# Minibinder variants against an Arthrobacter DUF2384 protein

The target was a DUF2384 domain-containing protein from an unclassified Arthrobacter.

Target sequence: MSDGPEVIAQRLLTLLGDDVVAALLDVSTGEPGRWAIGQEVPNEEYLVKLADLDTLAGHLRTAFTPAQARLWLEGHDAHLNDRPIDVYRREGSAAVIEAIRAHEQGAFA

Starting binder sequence: PSPRERAEEELEEIRRRIEEAESLEEALELARELRDFMLENPQLGEDTMISMMVVVAVRIPALDPDAEEEKEELREIYQEYEEEREELERRR

Folding the sequences together gives this model.
């Protein structure tokens, strides 16, 4: 992915909204928005975090509508036995992506 | 409803109009309306302005992915808001 942080932030905010993105990244509300409009540039740590979250967002888009994705992240997930937003903050994207794949497989059952 | 609640309701209507904008000119006109509204309602705060500017920033490429002039015009609209907001705060 060669998109800059401004474009990545715009994509994330479109899917999840500022409050969910800020919560996932453990930053203040408003900060992802400032990245998205070019008023602030994230440091290298947050460039990495944005790219990782963008990977997760790609999986969310294939499995859910935006409203469903936000509800799923904030609700309880049986595969994770936890809230996906809390798992993401603790363990990163891999466990959450696995849960999305499990959800997609259950949709064909 | 309180004056803040009325302002927030009007803000949601502006948001909806931006999300439904069918042309770049409409989106930018709404961004200017937003700027004026936010200057008239300073209690809503700069974070709210940034959140609404993102709604416009996302709508522009949805209408035309090559709209570089319109992206720059949007930044100018925000800059005008920021400059006027700072001027008003200096006079408080």
């Amino acid at each position: 992915m060669s998109d800059g942080p401004e474009v990545i932030a715009q994509r994330l905010l479109t899917l999840l909204g500022d409050d969910v993105v800020a919560a996932l990244l453990d930053v203040s509300t408003g900060e992802p928005g400032r990245w998205a409009i070019g008023q602030e540039v994230p440091n290298e740590e947050y460039l990495v975090k944005l790219a990782d979250l963008d990977t997760l967002a790609g999986h969310l888009r294939t499995a859910f509508t935006p409203a469903q994705a936000r509800l799923w992240l904030e609700g309880h997930d049986a595969h994770l036995n936890d809230r996906p937003i809390d798992v993401y903050r603790r363990e990163g994207s891999a466990a959450v992506i696995e849960a999305i794949r499990a959800h997609e497989q259950g949709a064909f059952a | 409803p309180s004056p803040r609640e009325r302002a927030e309701e009007e803000l949601e209507e502006i948001r909806r109009r931006i999300e439904e904008a069918e042309s770049l000119e409409e989106a930018l006109e709404l961004a200017r309306e937003l700027r004026d509204f936010m200057l008239e309602n300073p209690q809503l705060g700069e974070d709210t302005m940034i959140s609404m500017m993102v709604v416009v920033a996302v709508r522009i490429p949805a209408l035309d992915p090559d709209a570089e002039e319109e992206k720059e015009e949007l930044r100018e609209i925000y800059q005008e808001y920021e400059e006027e907001r700072e001027e008003l705060e200096r006079r408080r």

All structures and effects described here are computed predictions that have not been verified by measurement.

## V to I at position 54

Mutating V to I at position 54, in binder helix 3, reduced predicted binding. Neither the starting design nor this variant could be placed reliably on the target, so no contact explained the cost of the extra carbon. The starting design remained the parent.

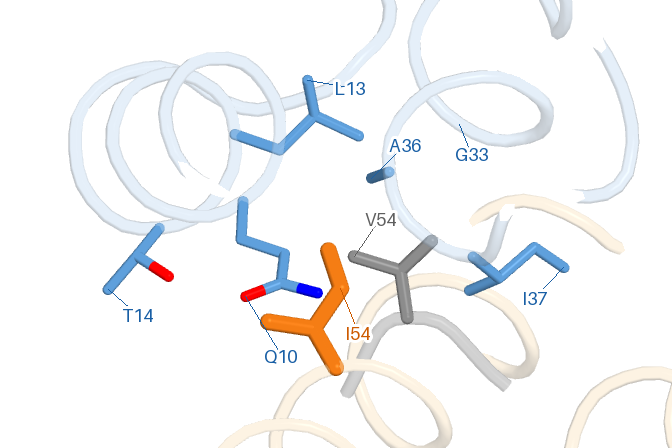
V to I at position 54 near target L13, G33, A36 and I37, with the old side chain gray, the new one orange and target residues blue. In every panel, a dashed line is a polar contact in that particular model; the description keeps to bonds found in a majority of the models.

## I to Q at position 50

According to the model, I to Q at position 50 likely diminished binding. A polar amide replaced a hydrophobic side chain in helix 3, but the binder's placement was uncertain with either, leaving the cause unresolved.

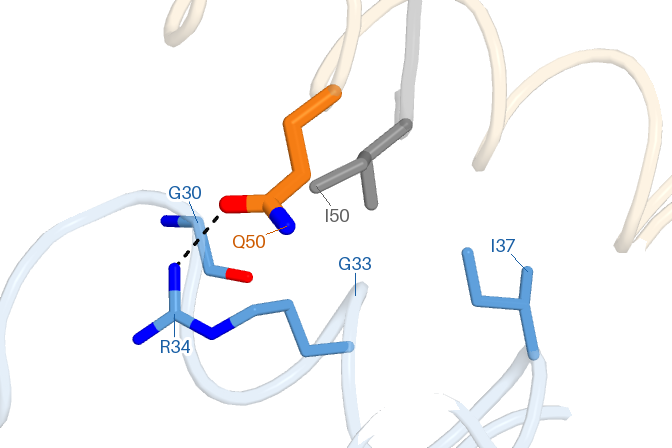
I to Q at position 50, with target G30, G33, R34 and I37.

## M to A at position 53

Grafting M to A at position 53 onto the parent greatly improved its predicted grip on the target. The binder now adopted a well-defined pose, in which A53 of helix 3 grazed target I37. So light a contact suggested that the benefit came from removing the long methionine, which may have obstructed a close approach. This variant became the parent.

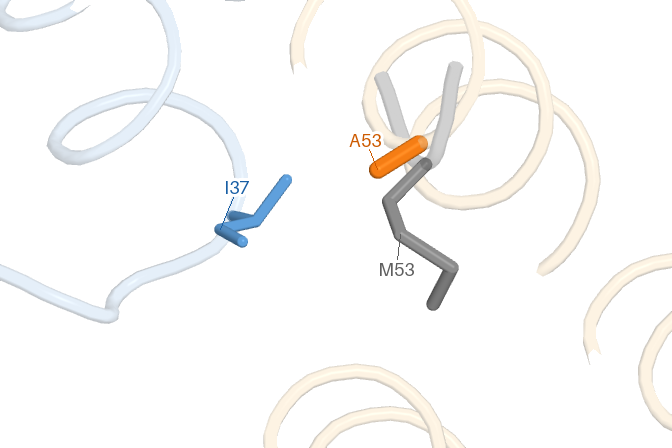
M to A at position 53, with target I37.

## E to D at position 82

After E to D at position 82, the binder was predicted to bind more loosely. E82 in helix 4 had brushed target Q39, whereas the shorter aspartate made no lasting contact. Binder R75 gained a salt bridge to target E6 but lost its hydrogen bond to the backbone of target I37, and binder I50 and A57 no longer rested against I37. The new charge pair apparently did not offset these losses.

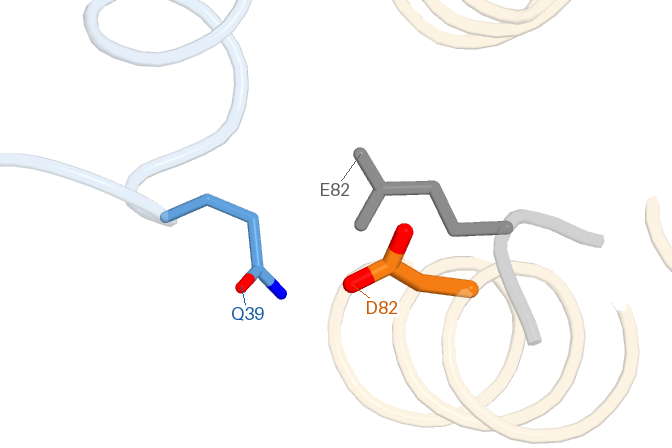
E to D at position 82, with target Q39.

## V to H at position 58

The predicted effect of V to H at position 58 was to reduce binding. V58 in helix 3 had sat snugly against target Q10, while histidine only skimmed Q10 and T14. The flat, polar ring probably fitted this helical surface less well than the compact valine.

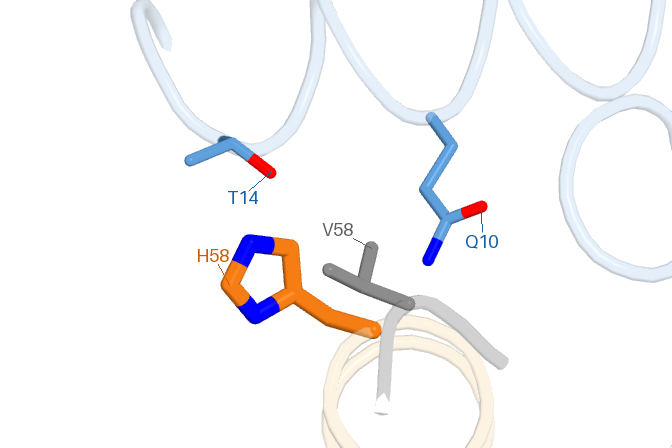
V to H at position 58, with target Q10 and T14.

## L to I at position 74

The model indicated that L to I at position 74 sharply diminished binding. L74 in helix 4 had lightly touched target I37, and with isoleucine the binder lost its defined pose. The two residues are equal in size, so the likely cause was shape: isoleucine branches nearer the backbone and is less at home in a helix.

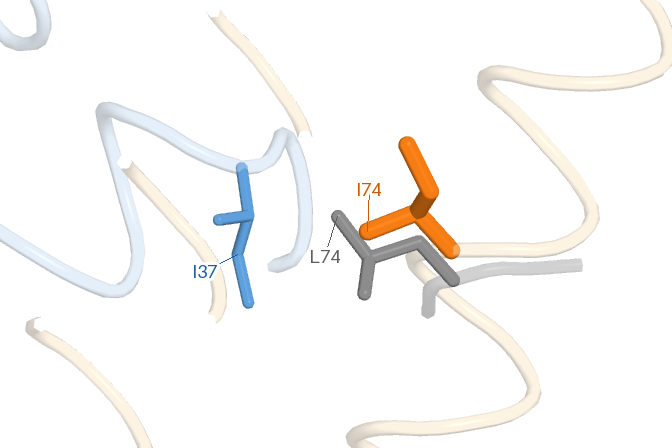
L to I at position 74, with target I37.

## P to N at position 61

Introducing P to N at position 61 substantially tightened the binder's modelled grip. The proline had made no persistent target contact, and asparagine only grazed target V7 and Q10, which seemed too little to explain the gain. Proline cannot donate a backbone hydrogen bond, so its removal may have let this part of helix 3 settle. This variant, which also retained A53, became the parent.

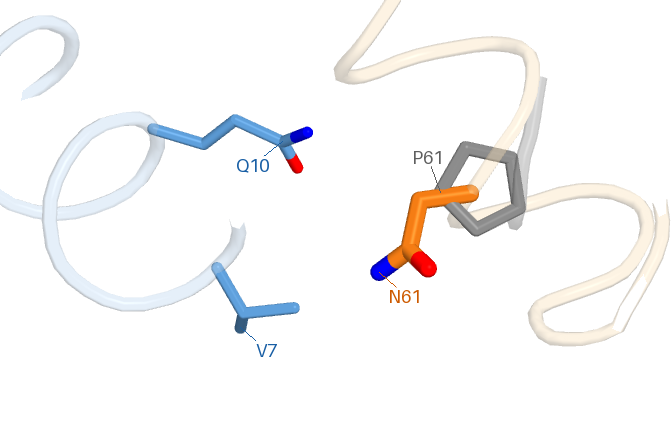
P to N at position 61, with target V7 and Q10.

## A to P at position 57

With A to P at position 57, the binder was expected to bind far more loosely. A57 had nestled against target I37, but the proline variant had no reliable placement. Proline probably distorted helix 3 where it met the target.

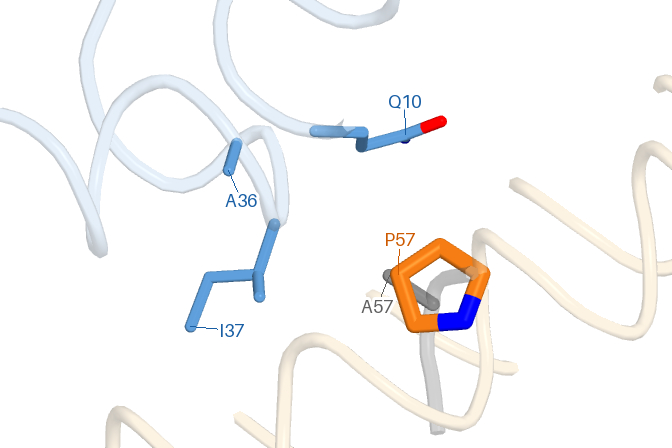
A to P at position 57, with target Q10, A36 and I37.

## S to I at position 51

Changing S to I at position 51 lowered predicted binding. S51 in helix 3 had no stable target contact, whereas isoleucine pressed against target D18. The added contact may have been unfavorable, since a hydrophobic group can shield a carboxylate from water without offering it a polar partner.

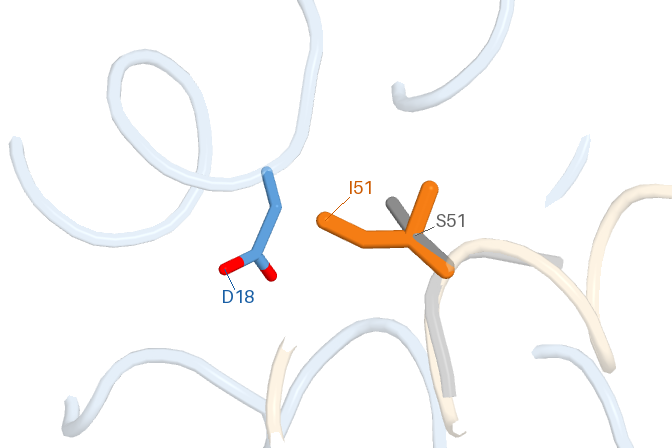
S to I at position 51, with target D18.

## A to Y at position 57

In the model, A to Y at position 57 strongly diminished binding. Tyrosine kept alanine's contact with target I37 and also reached Q10, while binder Y78 gained a contact with target R34. However, binder D47 lost its hydrogen bond to target T29, and binder A53 and Q79 lost their packing against target I37 and Q39, respectively. The bulky ring likely prevented the rest of the interface from seating properly.

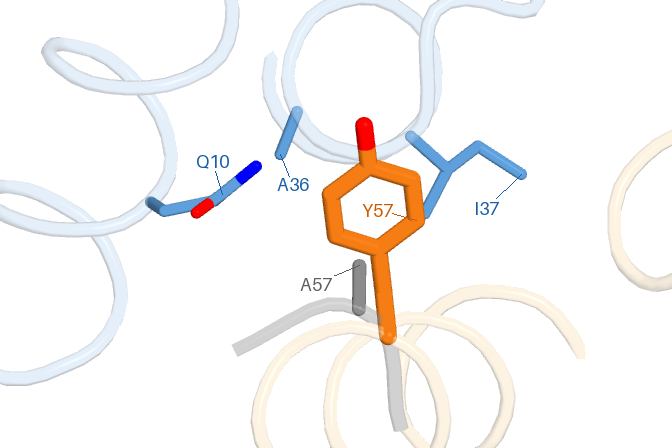
A to Y at position 57, with target Q10, A36 and I37.

## V to P at position 58

Placing V to P at position 58 in the parent greatly loosened its predicted grip. Proline still lay against target Q10, as valine had, but the pose shifted. Binder M49 took over the contacts of I50 with target G33 and R34 and also met I37, and the hydrogen bond from binder D47 to target T29 disappeared. A distortion of helix 3 could account for this rearrangement.

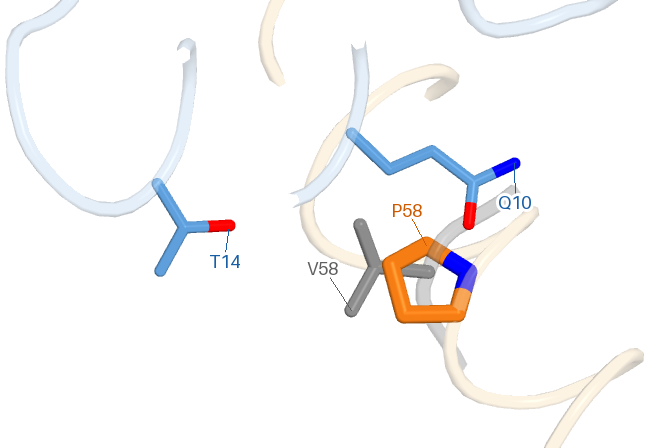
V to P at position 58, with target Q10 and T14.

## V to A at position 58

After V to A at position 58, the binder was expected to bind much more loosely. Alanine scarcely reached target Q10, and the contacts of binder D47 with target T29 and binder Q79 with target Q39 were lost. Together with histidine and proline, this suggested that the site needed valine's compact bulk on an undistorted helix.

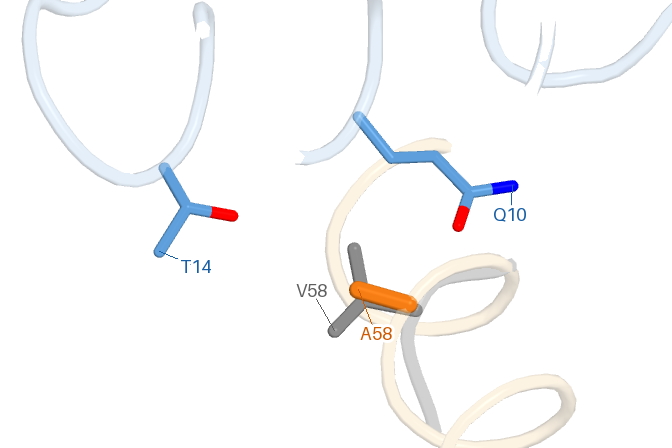
V to A at position 58, with target Q10 and T14.

## Q to N at position 79

Replacing Q with N at position 79 left predicted binding essentially as it was. Q79 in helix 4 had leaned against Q39 in a target loop, and the shorter asparagine hydrogen-bonded to it instead. The two interactions appeared interchangeable, and the parent kept Q79.

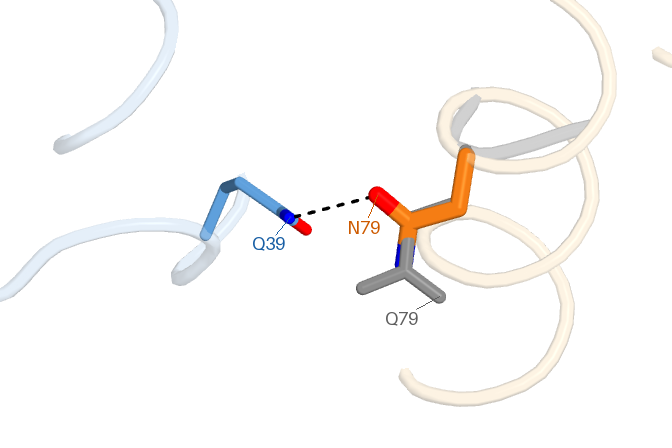
Q to N at position 79, with target Q39.

## L to I at position 74, with N61 present

By the model's account, L to I at position 74 likely diminished binding in this parent too. L74 now sat firmly against target I37, and isoleucine reduced this to a glancing contact. The penalty was smaller than before and the pose survived, perhaps because the N61 parent was more tolerant.

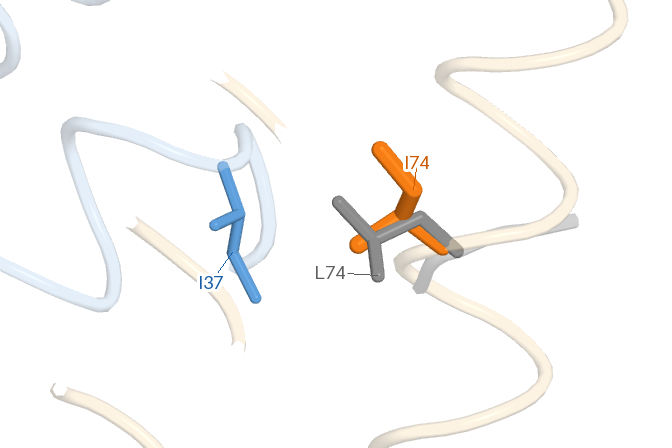
L to I at position 74, with target I37.

## V to A at position 54

Grafting V to A at position 54 onto the parent loosened its modelled grip. V54 had fitted against target L13, G33 and A36, whereas alanine only brushed these residues and I37. Binder D47 and I50 gained packing against target T29 and G30, respectively, but binder Q79 lost its contact with target Q39. Alanine probably underfilled the nonpolar patch. Isoleucine had also fared worse, although without a reliable pose, so valine may have been the best size match.

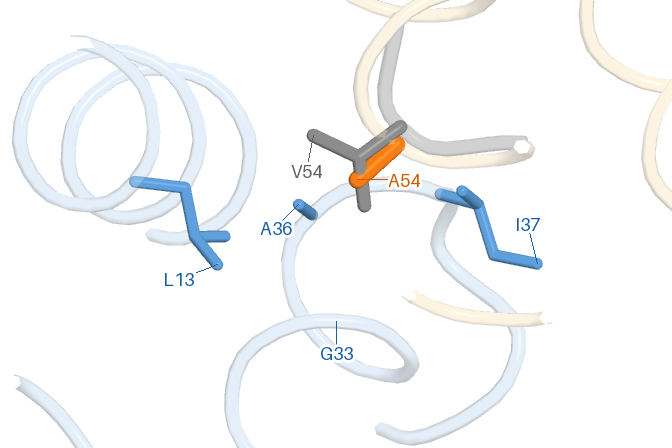
V to A at position 54, with target L13, G33, A36 and I37.

## L to D at position 74

Following L to D at position 74, the binder was predicted to bind far more weakly. Leucine had covered target I37, and the aspartate variant could not be positioned with confidence. A short, charged side chain was presumably a poor partner for this hydrophobic residue.

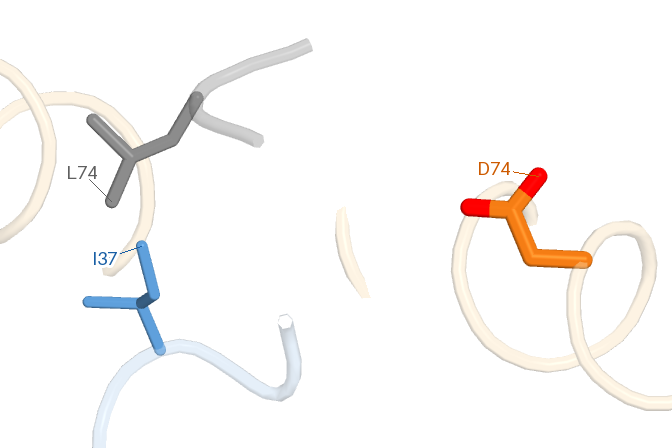
L to D at position 74, with the variant laid onto the parent's pose beside target I37.

## D to F at position 47

The mutation D to F at position 47 had little effect on predicted binding. D47 in helix 3 had hydrogen-bonded to T29 in a target loop, and phenylalanine rested against T29 instead, while binder Q79 lost its contact with target Q39. Threonine has both a hydroxyl and a methyl group, which may explain why either partner served. The parent kept D47.

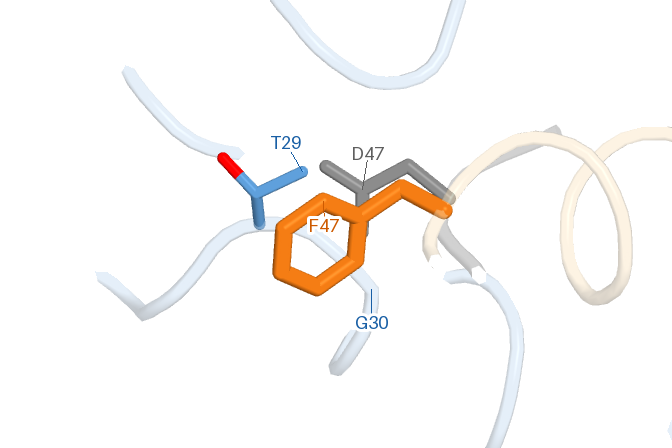
D to F at position 47, with target T29 and G30.

## The design with A53 and N61

The best design carried two mutations, M to A at position 53 and P to N at position 61. It had a confidently modelled interface and was predicted to bind far better than the starting design.

Final binder sequence: PSPRERAEEELEEIRRRIEEAESLEEALELARELRDFMLENPQLGEDTMISMAVVVAVRINALDPDAEEEKEELREIYQEYEEEREELERRR

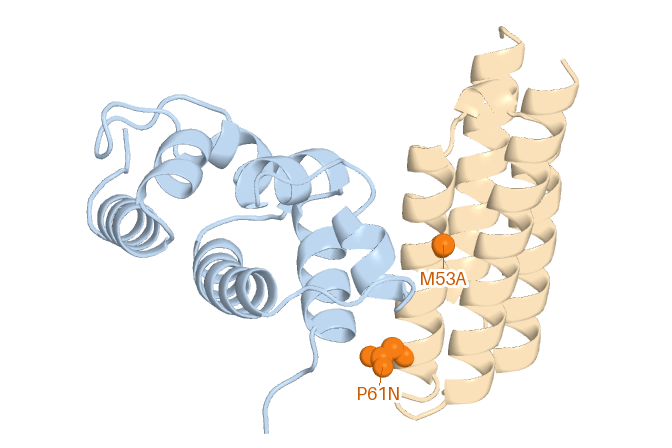
The final complex, with the target pale blue, the binder pale orange and side chains that differ from the start as orange spheres.

## What the predictions favored for this target

The interface centered on target I37, which was surrounded by binder I50, A53 and A57 from helix 3 and L74, R75 and Y78 from helix 4. The predictions favored small side chains at positions 53 and 57, hydrophobic isoleucine at 50, and leucine over isoleucine or aspartate at 74. Valine was preferred both at 54, against target L13, G33 and A36, and at 58, against target Q10.

Polar residues completed the interface. Binder R75 hydrogen-bonded to the backbone of target I37, although it was never mutated to test its role. Position 47 accepted aspartate or phenylalanine beside target T29, and position 79 accepted either amide beside target Q39, where the longer glutamate was preferred over aspartate at 82.

The predictions disfavored proline in helix 3 at positions 57, 58 and 61, bulky residues at 53 and 57, trimming either valine to alanine, and isoleucine at 51 beside target D18. A close fit around target I37 appeared to matter more than adding contacts elsewhere.